# Fitting a two-helix minibinder to the loops of NosL

The surface this binder covers on NosL, a nitrous oxide reductase accessory protein from Undibacterium, is mostly loops. One stretch is rich in aspartate, while a neighbouring one offers a histidine, a methionine and a proline. Both helices of the 63-residue minibinder lie against this patch.

Target sequence: MMMTRRSFILSAIASSLLASSLTGCSQSNSVKTLTPVEIDTHTTCDLDGMLLADYAGPKAQIFYTGNDTPTFFCDTVELFHTLLAPEQVKAIAAVYVQDMGKADWEQPRNNWFDAKTGFYVLGSKRHGSMGPTIASFAQETDAKKFAAEWGGKLLRYAEIKADMVDLSGGALHDTRM

Starting binder: QEESVEELERKYRRSEMKFFLPLELFKQSKDPEEREELFKILEKVEKNLERLARMIERRRRQQ

Co-folded model of the target and the binder:
């Protein structure tokens, strides 16, 4: 009885080492799992070619279904304009924005989070890449603190509507482009 | 793949359109700090327009 139990224990230890390699094999499928891609000095906005690294305010990225390379935007206003445009027919796999409660406003890096879970401040005095922007936060308390300091209205993802993110800004439409 | 001339020209026009809002806000602002922020934005947009113009010119020469 003791001899059989000792052999089982030794076999279990050896089997657990092999099981670790099997767990690693499962993780090869997660290579297709979309994760946010960090910007660098060459990253450009899809809409206008602007270098994201040169501008203040929250950045954004979209992963379209079937493409593991994100489409970048230098401003959350451009993200929501794109998402809410009637021409938007591509299937979307993931959307990320930066948490400006943690990121530096002038040179934002890292701190990407799922845009659908965010808290947003519209109409603040704090400028993004093109002037007026929508500040994005992973935490409600950070969004409320920002709104108290800079003004603006707190919104959730689903409350952002197309008329709030018109890239014309009124002035651009007045020129009738 | 390299962007076509047409794609670069589209981006140029969109960058021009985005120039107008910060310019209008700059004209209206009386706050020196806000004016400085908006001026820096305008300078960066102008640099982007110049970069796109050079890329367009180079691509036209290659065709």

All structures and binding effects here are computed, not measured, and may be mistaken. Each variant adds mutations to the incumbent, the best binder so far, and is compared with it.

## The aspartate loop and the methionine loop

The first variant pairs K11->R on helix 1 with I41->V on helix 2, and predicted affinity is far lower. In the starting binder, K11 rests against target D48, and I41 grazes the loop around target S129. The variant has no reliable modelled placement, so these seemingly conservative swaps cannot be traced to particular contacts.

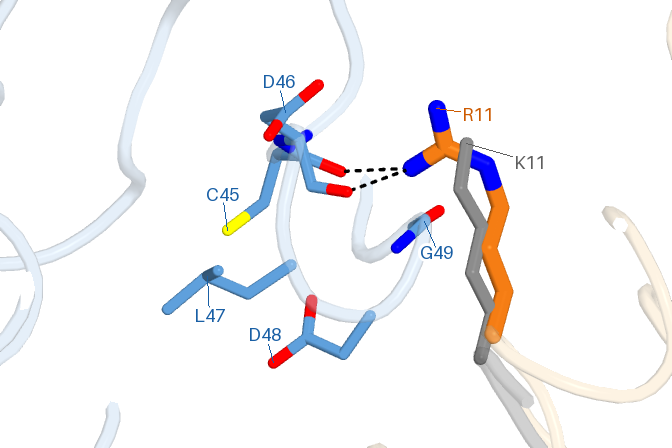
K11->R beside target residues C45 to G49, with the old side chain gray, the new one orange and the target blue. Throughout, dashed lines are the polar contacts of just the one model drawn; only those that persist from model to model count as bonds in the text.

With E3->D and K18->G, the modelled interaction gets stronger. Binder position 3 makes no lasting contact either way. Glycine gives up K18's salt bridges to target D48 and E78, but the binder shifts, settling its I41 against target H127 and M130 and its R51 against target L51. That closer fit may outweigh the lost charge pairs. Both mutations enter the incumbent.

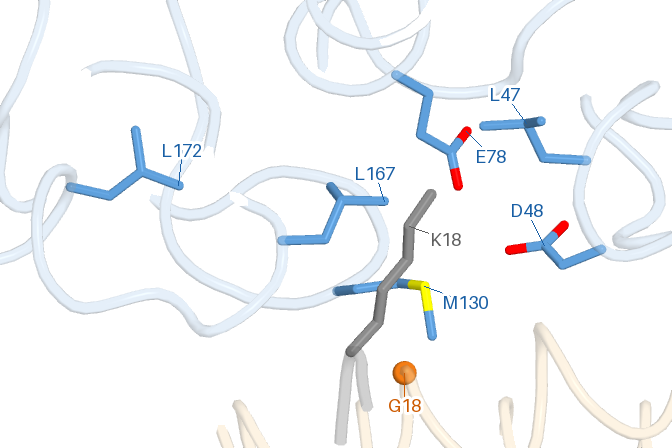
K18->G with target L47, D48, E78 and M130.

S15->N, L25->W and E37->D together are predicted to be very harmful. On helix 1, N15 gains a hydrogen bond to the backbone of target D48, and W25 covers target P132 as leucine did. On helix 2, the shorter D37 still hydrogen-bonds to target H127 but stops packing against it. These modest differences do not explain so large a drop.

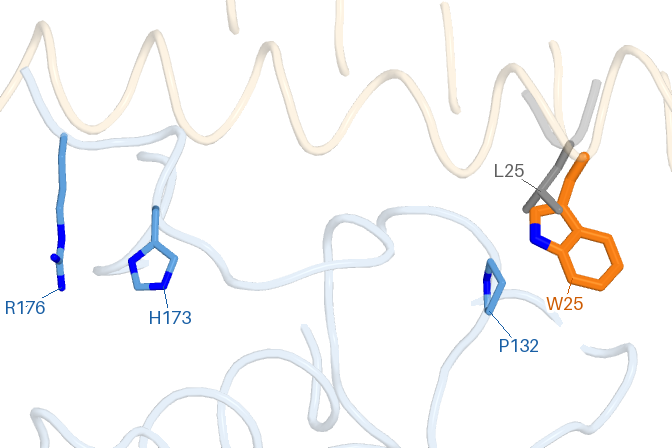
L25->W with target P132, H173 and R176.

Combining Q28->P, I41->L and R51->K is expected to reduce affinity sharply. The binder moves, and its residue 41 trades target H127 and M130 for Y55 and S129. Binder K51 keeps the hydrogen bond to the target's G49 backbone but leaves target L51. Proline, though away from the target, could also distort the end of helix 1.

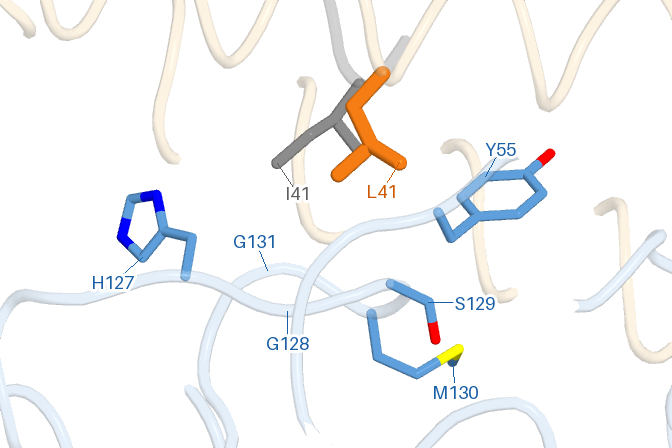
I41->L with target Y55 and H127 to G131.

## Around the target's H127 and P132

Predicted affinity is lower for L21->M with L38->Q. The binder's leucines had covered target P132 and H127, respectively. Now methionine reaches to target D174, polar glutamine only brushes H127, and the shifted binder loses further packing at both original sites.

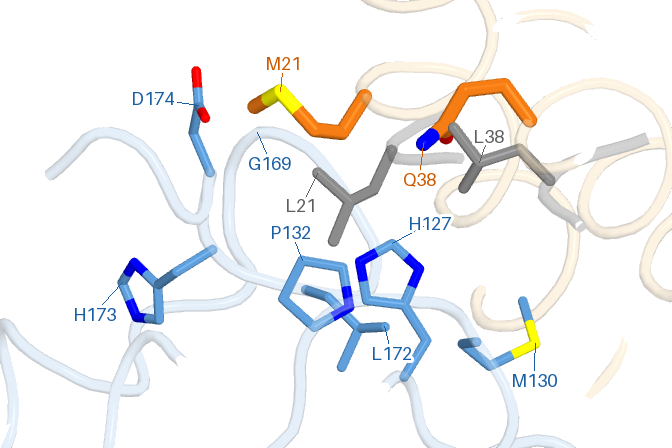
L21->M and L38->Q with target H127, P132 and D174.

The modelled interaction gets much weaker with R10->H, L38->M and R51->L, and no dependable pose emerges. The binder's arginines had hydrogen-bonded to the backbone of target D46 and G49, while L38 lay on target H127. Leucine's side chain cannot donate such a bond, although any of the three mutations could be responsible.

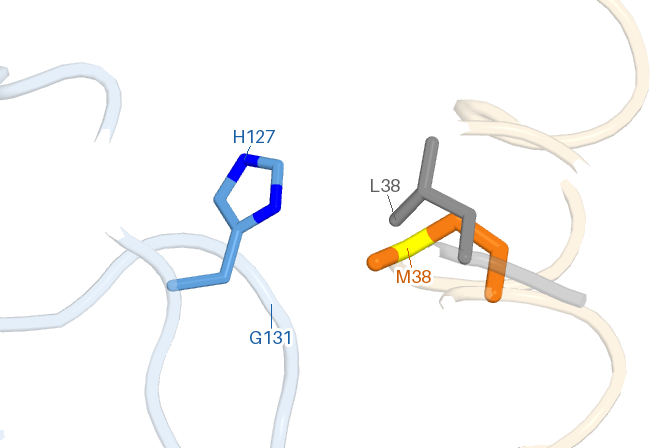
L38->M with target H127 and G131.

Next come L25->Y, K44->Q and L52->M, a set predicted to be harmful. Binder Y25 stays on target P132, Q44 hydrogen-bonds to target D54 and stays on Y55, and M52 reaches target G49. The cost may lie in the accompanying shift, which separates binder I41 from target H127 and breaks binder N48's hydrogen bond to the target's D48 backbone.

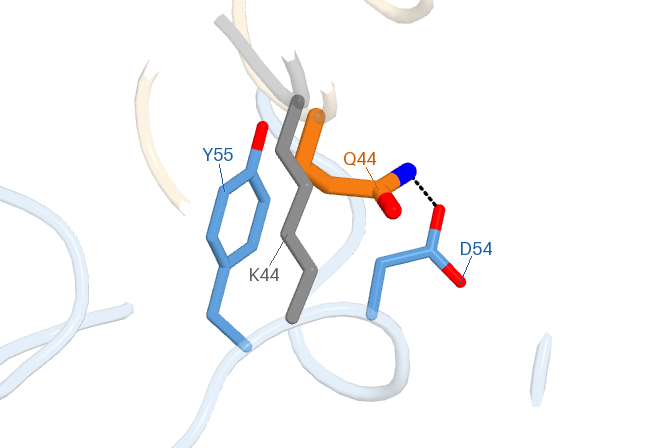
K44->Q with target D54 and Y55.

Q28->E with E37->S is expected to enhance affinity. Binder position 28, previously without a steady partner, now hydrogen-bonds to target H173. The small serine keeps the hydrogen bond to target H127, though packing there thins as the pose adjusts. Histidine pairs well with oxygen-bearing side chains, which may favor both mutations, and both are carried forward.

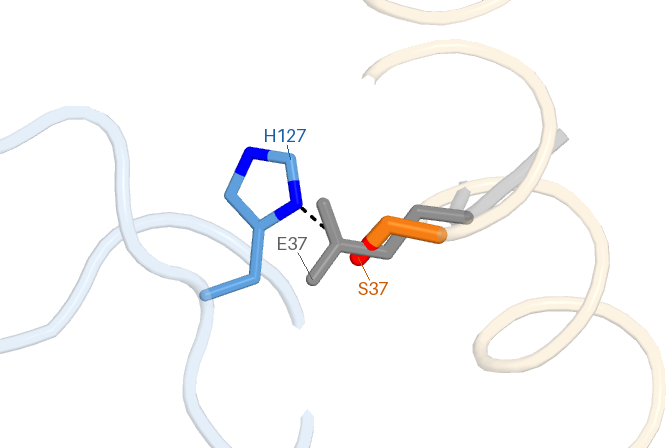
E37->S with target H127.

## The target's D54 and Y55, and the helix 1 face

For D31->N, L38->T and K44->R, predicted affinity is much lower. Position 31, in the binder's loop, has no steady contact before or after. The short threonine scarcely reaches target H127, and arginine stays on target Y55 without lysine's hydrogen bond to the D54 backbone. Binder V45 also leaves target M130, so several losses coincide.

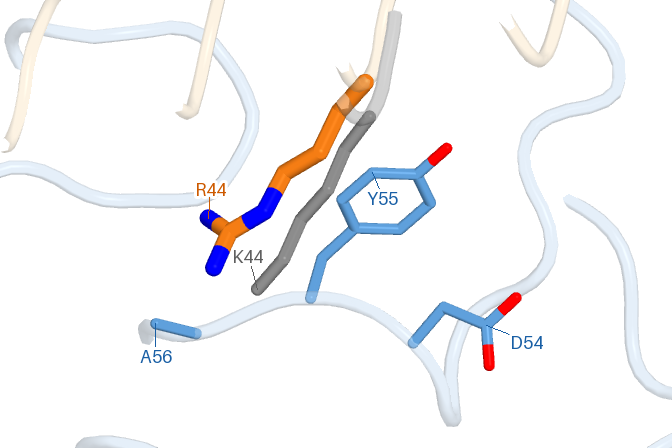
K44->R with target D54, Y55 and A56.

A more hydrophobic set, K11->L, E24->F and E34->I, is predicted to be strongly harmful. Binder L11 touches target D48 and G49, F24 finds target H173, and I34, like its predecessor, merely skims target H127. Meanwhile the binder shifts, pulling L21 off target P132 and V45 off target M130. Replacing lysine with leucine beside an aspartate may also sacrifice electrostatic attraction.

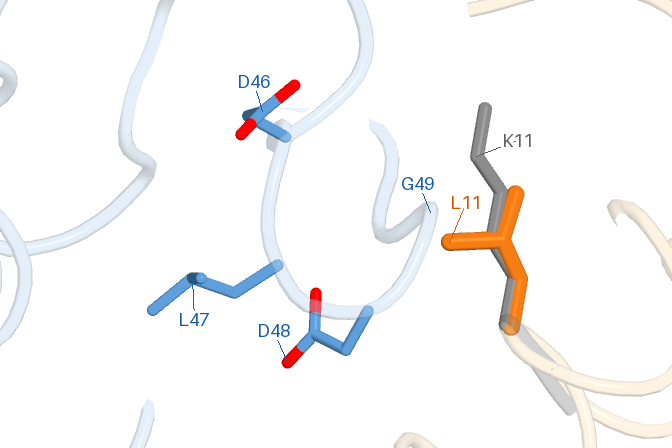
K11->L with target D46 to G49, the old binder laid onto the new pose.

L25->I, E34->L and K44->E are expected to reduce affinity greatly. The model cannot place this variant with confidence, so the fate of the old contacts with target P132, H127, D54 and Y55 is unknown. A negative charge at binder position 44, next to target D54, is one plausible problem.

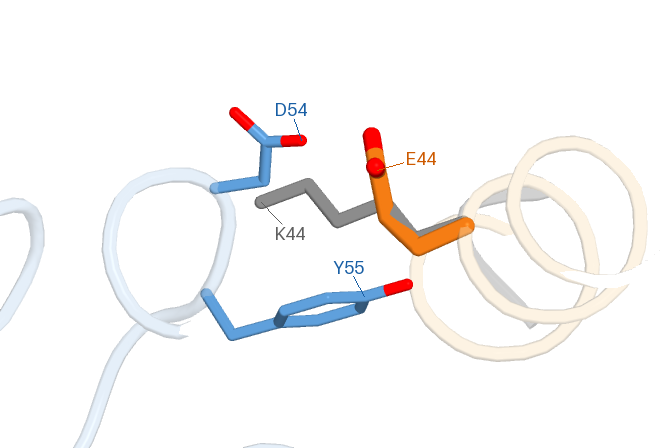
K44->E with target D54 and Y55.

## The ridge from K125 to P132

When L21->M is paired with L38->Y, the modelled interaction gets weaker. Tyrosine keeps the packing on target H127 and adds a hydrogen bond to it. Methionine again leaves target P132, this time for G169 and L172. Both variants containing binder M21 are predicted to bind less well, which casts suspicion on it without isolating it.

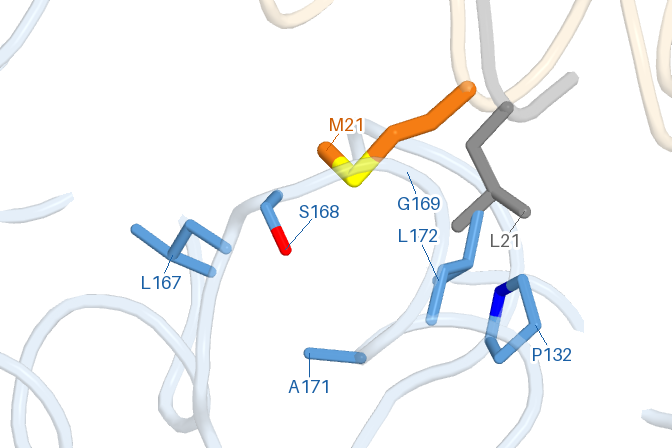
L21->M with target P132, G169 and L172.

L38->Y returns alongside P22->V and E34->D, and predicted affinity is higher. The tyrosine ring spans target H127 and G131, aspartate forms a salt bridge with target K125, and valine packs against target M130, which proline only grazed. Valine should also suit helix 1 better than proline. Binder L21 leaves target P132 here too, so that loss alone cannot explain the methionine results. All three mutations join the incumbent.

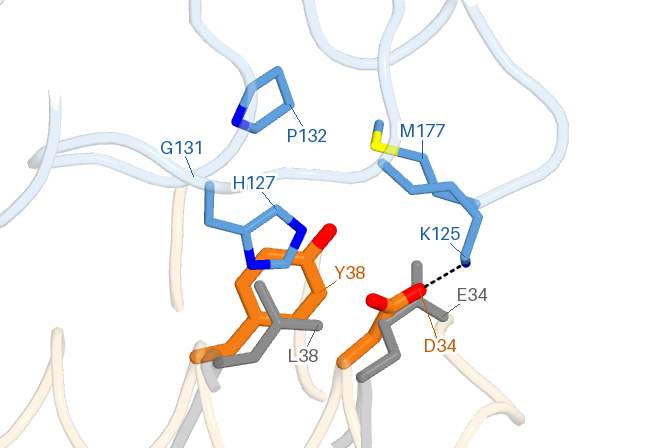
L38->Y and E34->D with target K125, H127 and G131.

## The edges of the interface

R14->T with S37->D is predicted to be harmless, with no clear gain. Threonine keeps arginine's packing on target L47 and D48 and adds a hydrogen bond to the L47 backbone. Aspartate engages target H127 much as serine did, so binder D37 is tolerable in this setting. The incumbent stays.

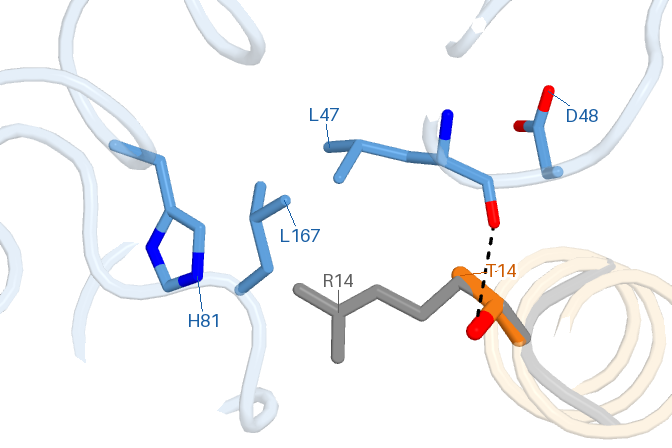
R14->T with target L47, D48, H81 and L167.

Predicted affinity hardly moves with L25->M, D34->E and K44->L, and none is adopted. Methionine still covers target P132, while glutamate loses the salt bridge to target K125. Leucine packs on target D54 and Y55, keeping the binder's main-chain hydrogen bond to Y55. Evidently neither that salt bridge nor lysine's bond to D54 is indispensable in the model.

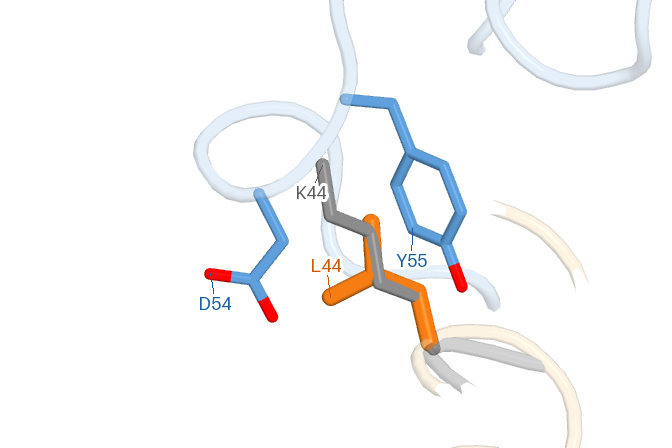
K44->L with target D54 and Y55.

G18->I and L25->F leave the modelled interaction about as strong, so the incumbent stands. Isoleucine fills space against target D48 and M130, and phenylalanine extends from target P132 to L172 and H173. Binder V45 loses target M130, perhaps offsetting these gains. Since a bulky residue fits at binder position 18, the earlier predicted improvement probably did not require glycine's small size.

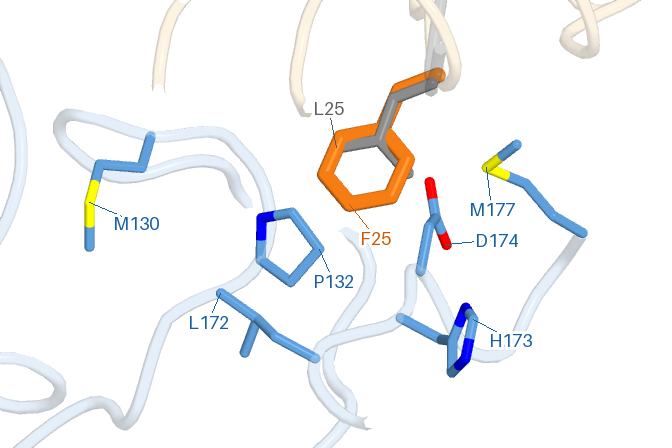
L25->F with target P132, L172 and H173.

The trio M17->I, V45->Q and L52->M is predicted to be neutral and is not kept. Binder I17 only skims the loop around target L167, and M52 packs on target D48 and G49. Glutamine swaps valine's packing on target M130 for a hydrogen bond to the S129 backbone. Contacts from binder I41 and N48 lapse, so gains and losses may cancel.

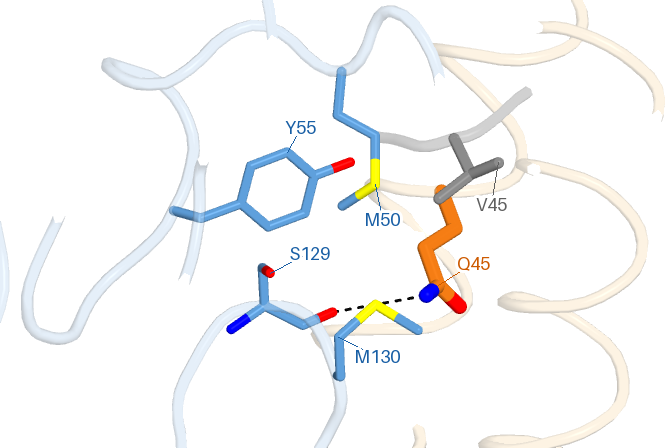
V45->Q with target M50, Y55, S129 and M130.

With K44->R and R51->S, predicted affinity is far lower. Arginine again stays on target Y55 without bonding to D54, a loss the leucine variant tolerated. Serine appears too short to replace binder R51, whose hydrogen bond to target G49 and packing on target L51 both vanish. That makes it a suspect, though binder R44 also appears only in variants with large predicted losses.

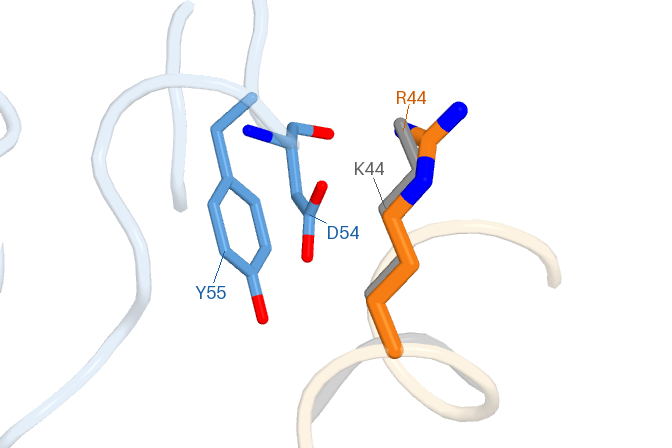
K44->R with target D54 and Y55.

## What the NosL surface asks of a binder

The best design carries E3->D, K18->G, P22->V, Q28->E, E34->D, E37->S and L38->Y. Its predicted affinity is far higher than the starting binder's, and its interface is modelled with confidence.

Final binder: QEDSVEELERKYRRSEMGFFLVLELFKESKDPEDRESYFKILEKVEKNLERLARMIERRRRQQ

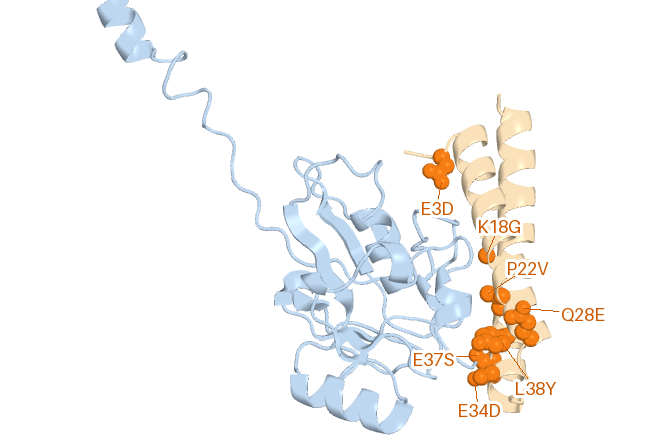
The final complex, with the target pale blue, the binder pale orange and side chains that differ from the start as orange spheres.

At the aspartate loop, the predictions favor binder K11 against target D46 and D48, with N48 and R51 donating hydrogen bonds to the target's backbone. Binder K44 holds target D54 and Y55, although leucine is tolerated there.

Across the neighbouring ridge, they favor hydrophobic packing: binder V22, I41 and V45 around target M130, L25 on target P132, and L21 on target L172. Target H127 is well served by an aromatic ring at binder position 38 and a small hydrogen-bonding residue at 37, while binder D31 and D34 pair with target K125.

The predictions discourage replacing binder K11, I41 or R51, even with similar residues, since every variant that does so fares far worse. They also argue against arginine or glutamate at binder position 44 and methionine at 21. These mutations always come in groups, so each warning is an inference. Extra contacts bring no reliable predicted gain, particularly when they displace existing packing around target H127 and M130.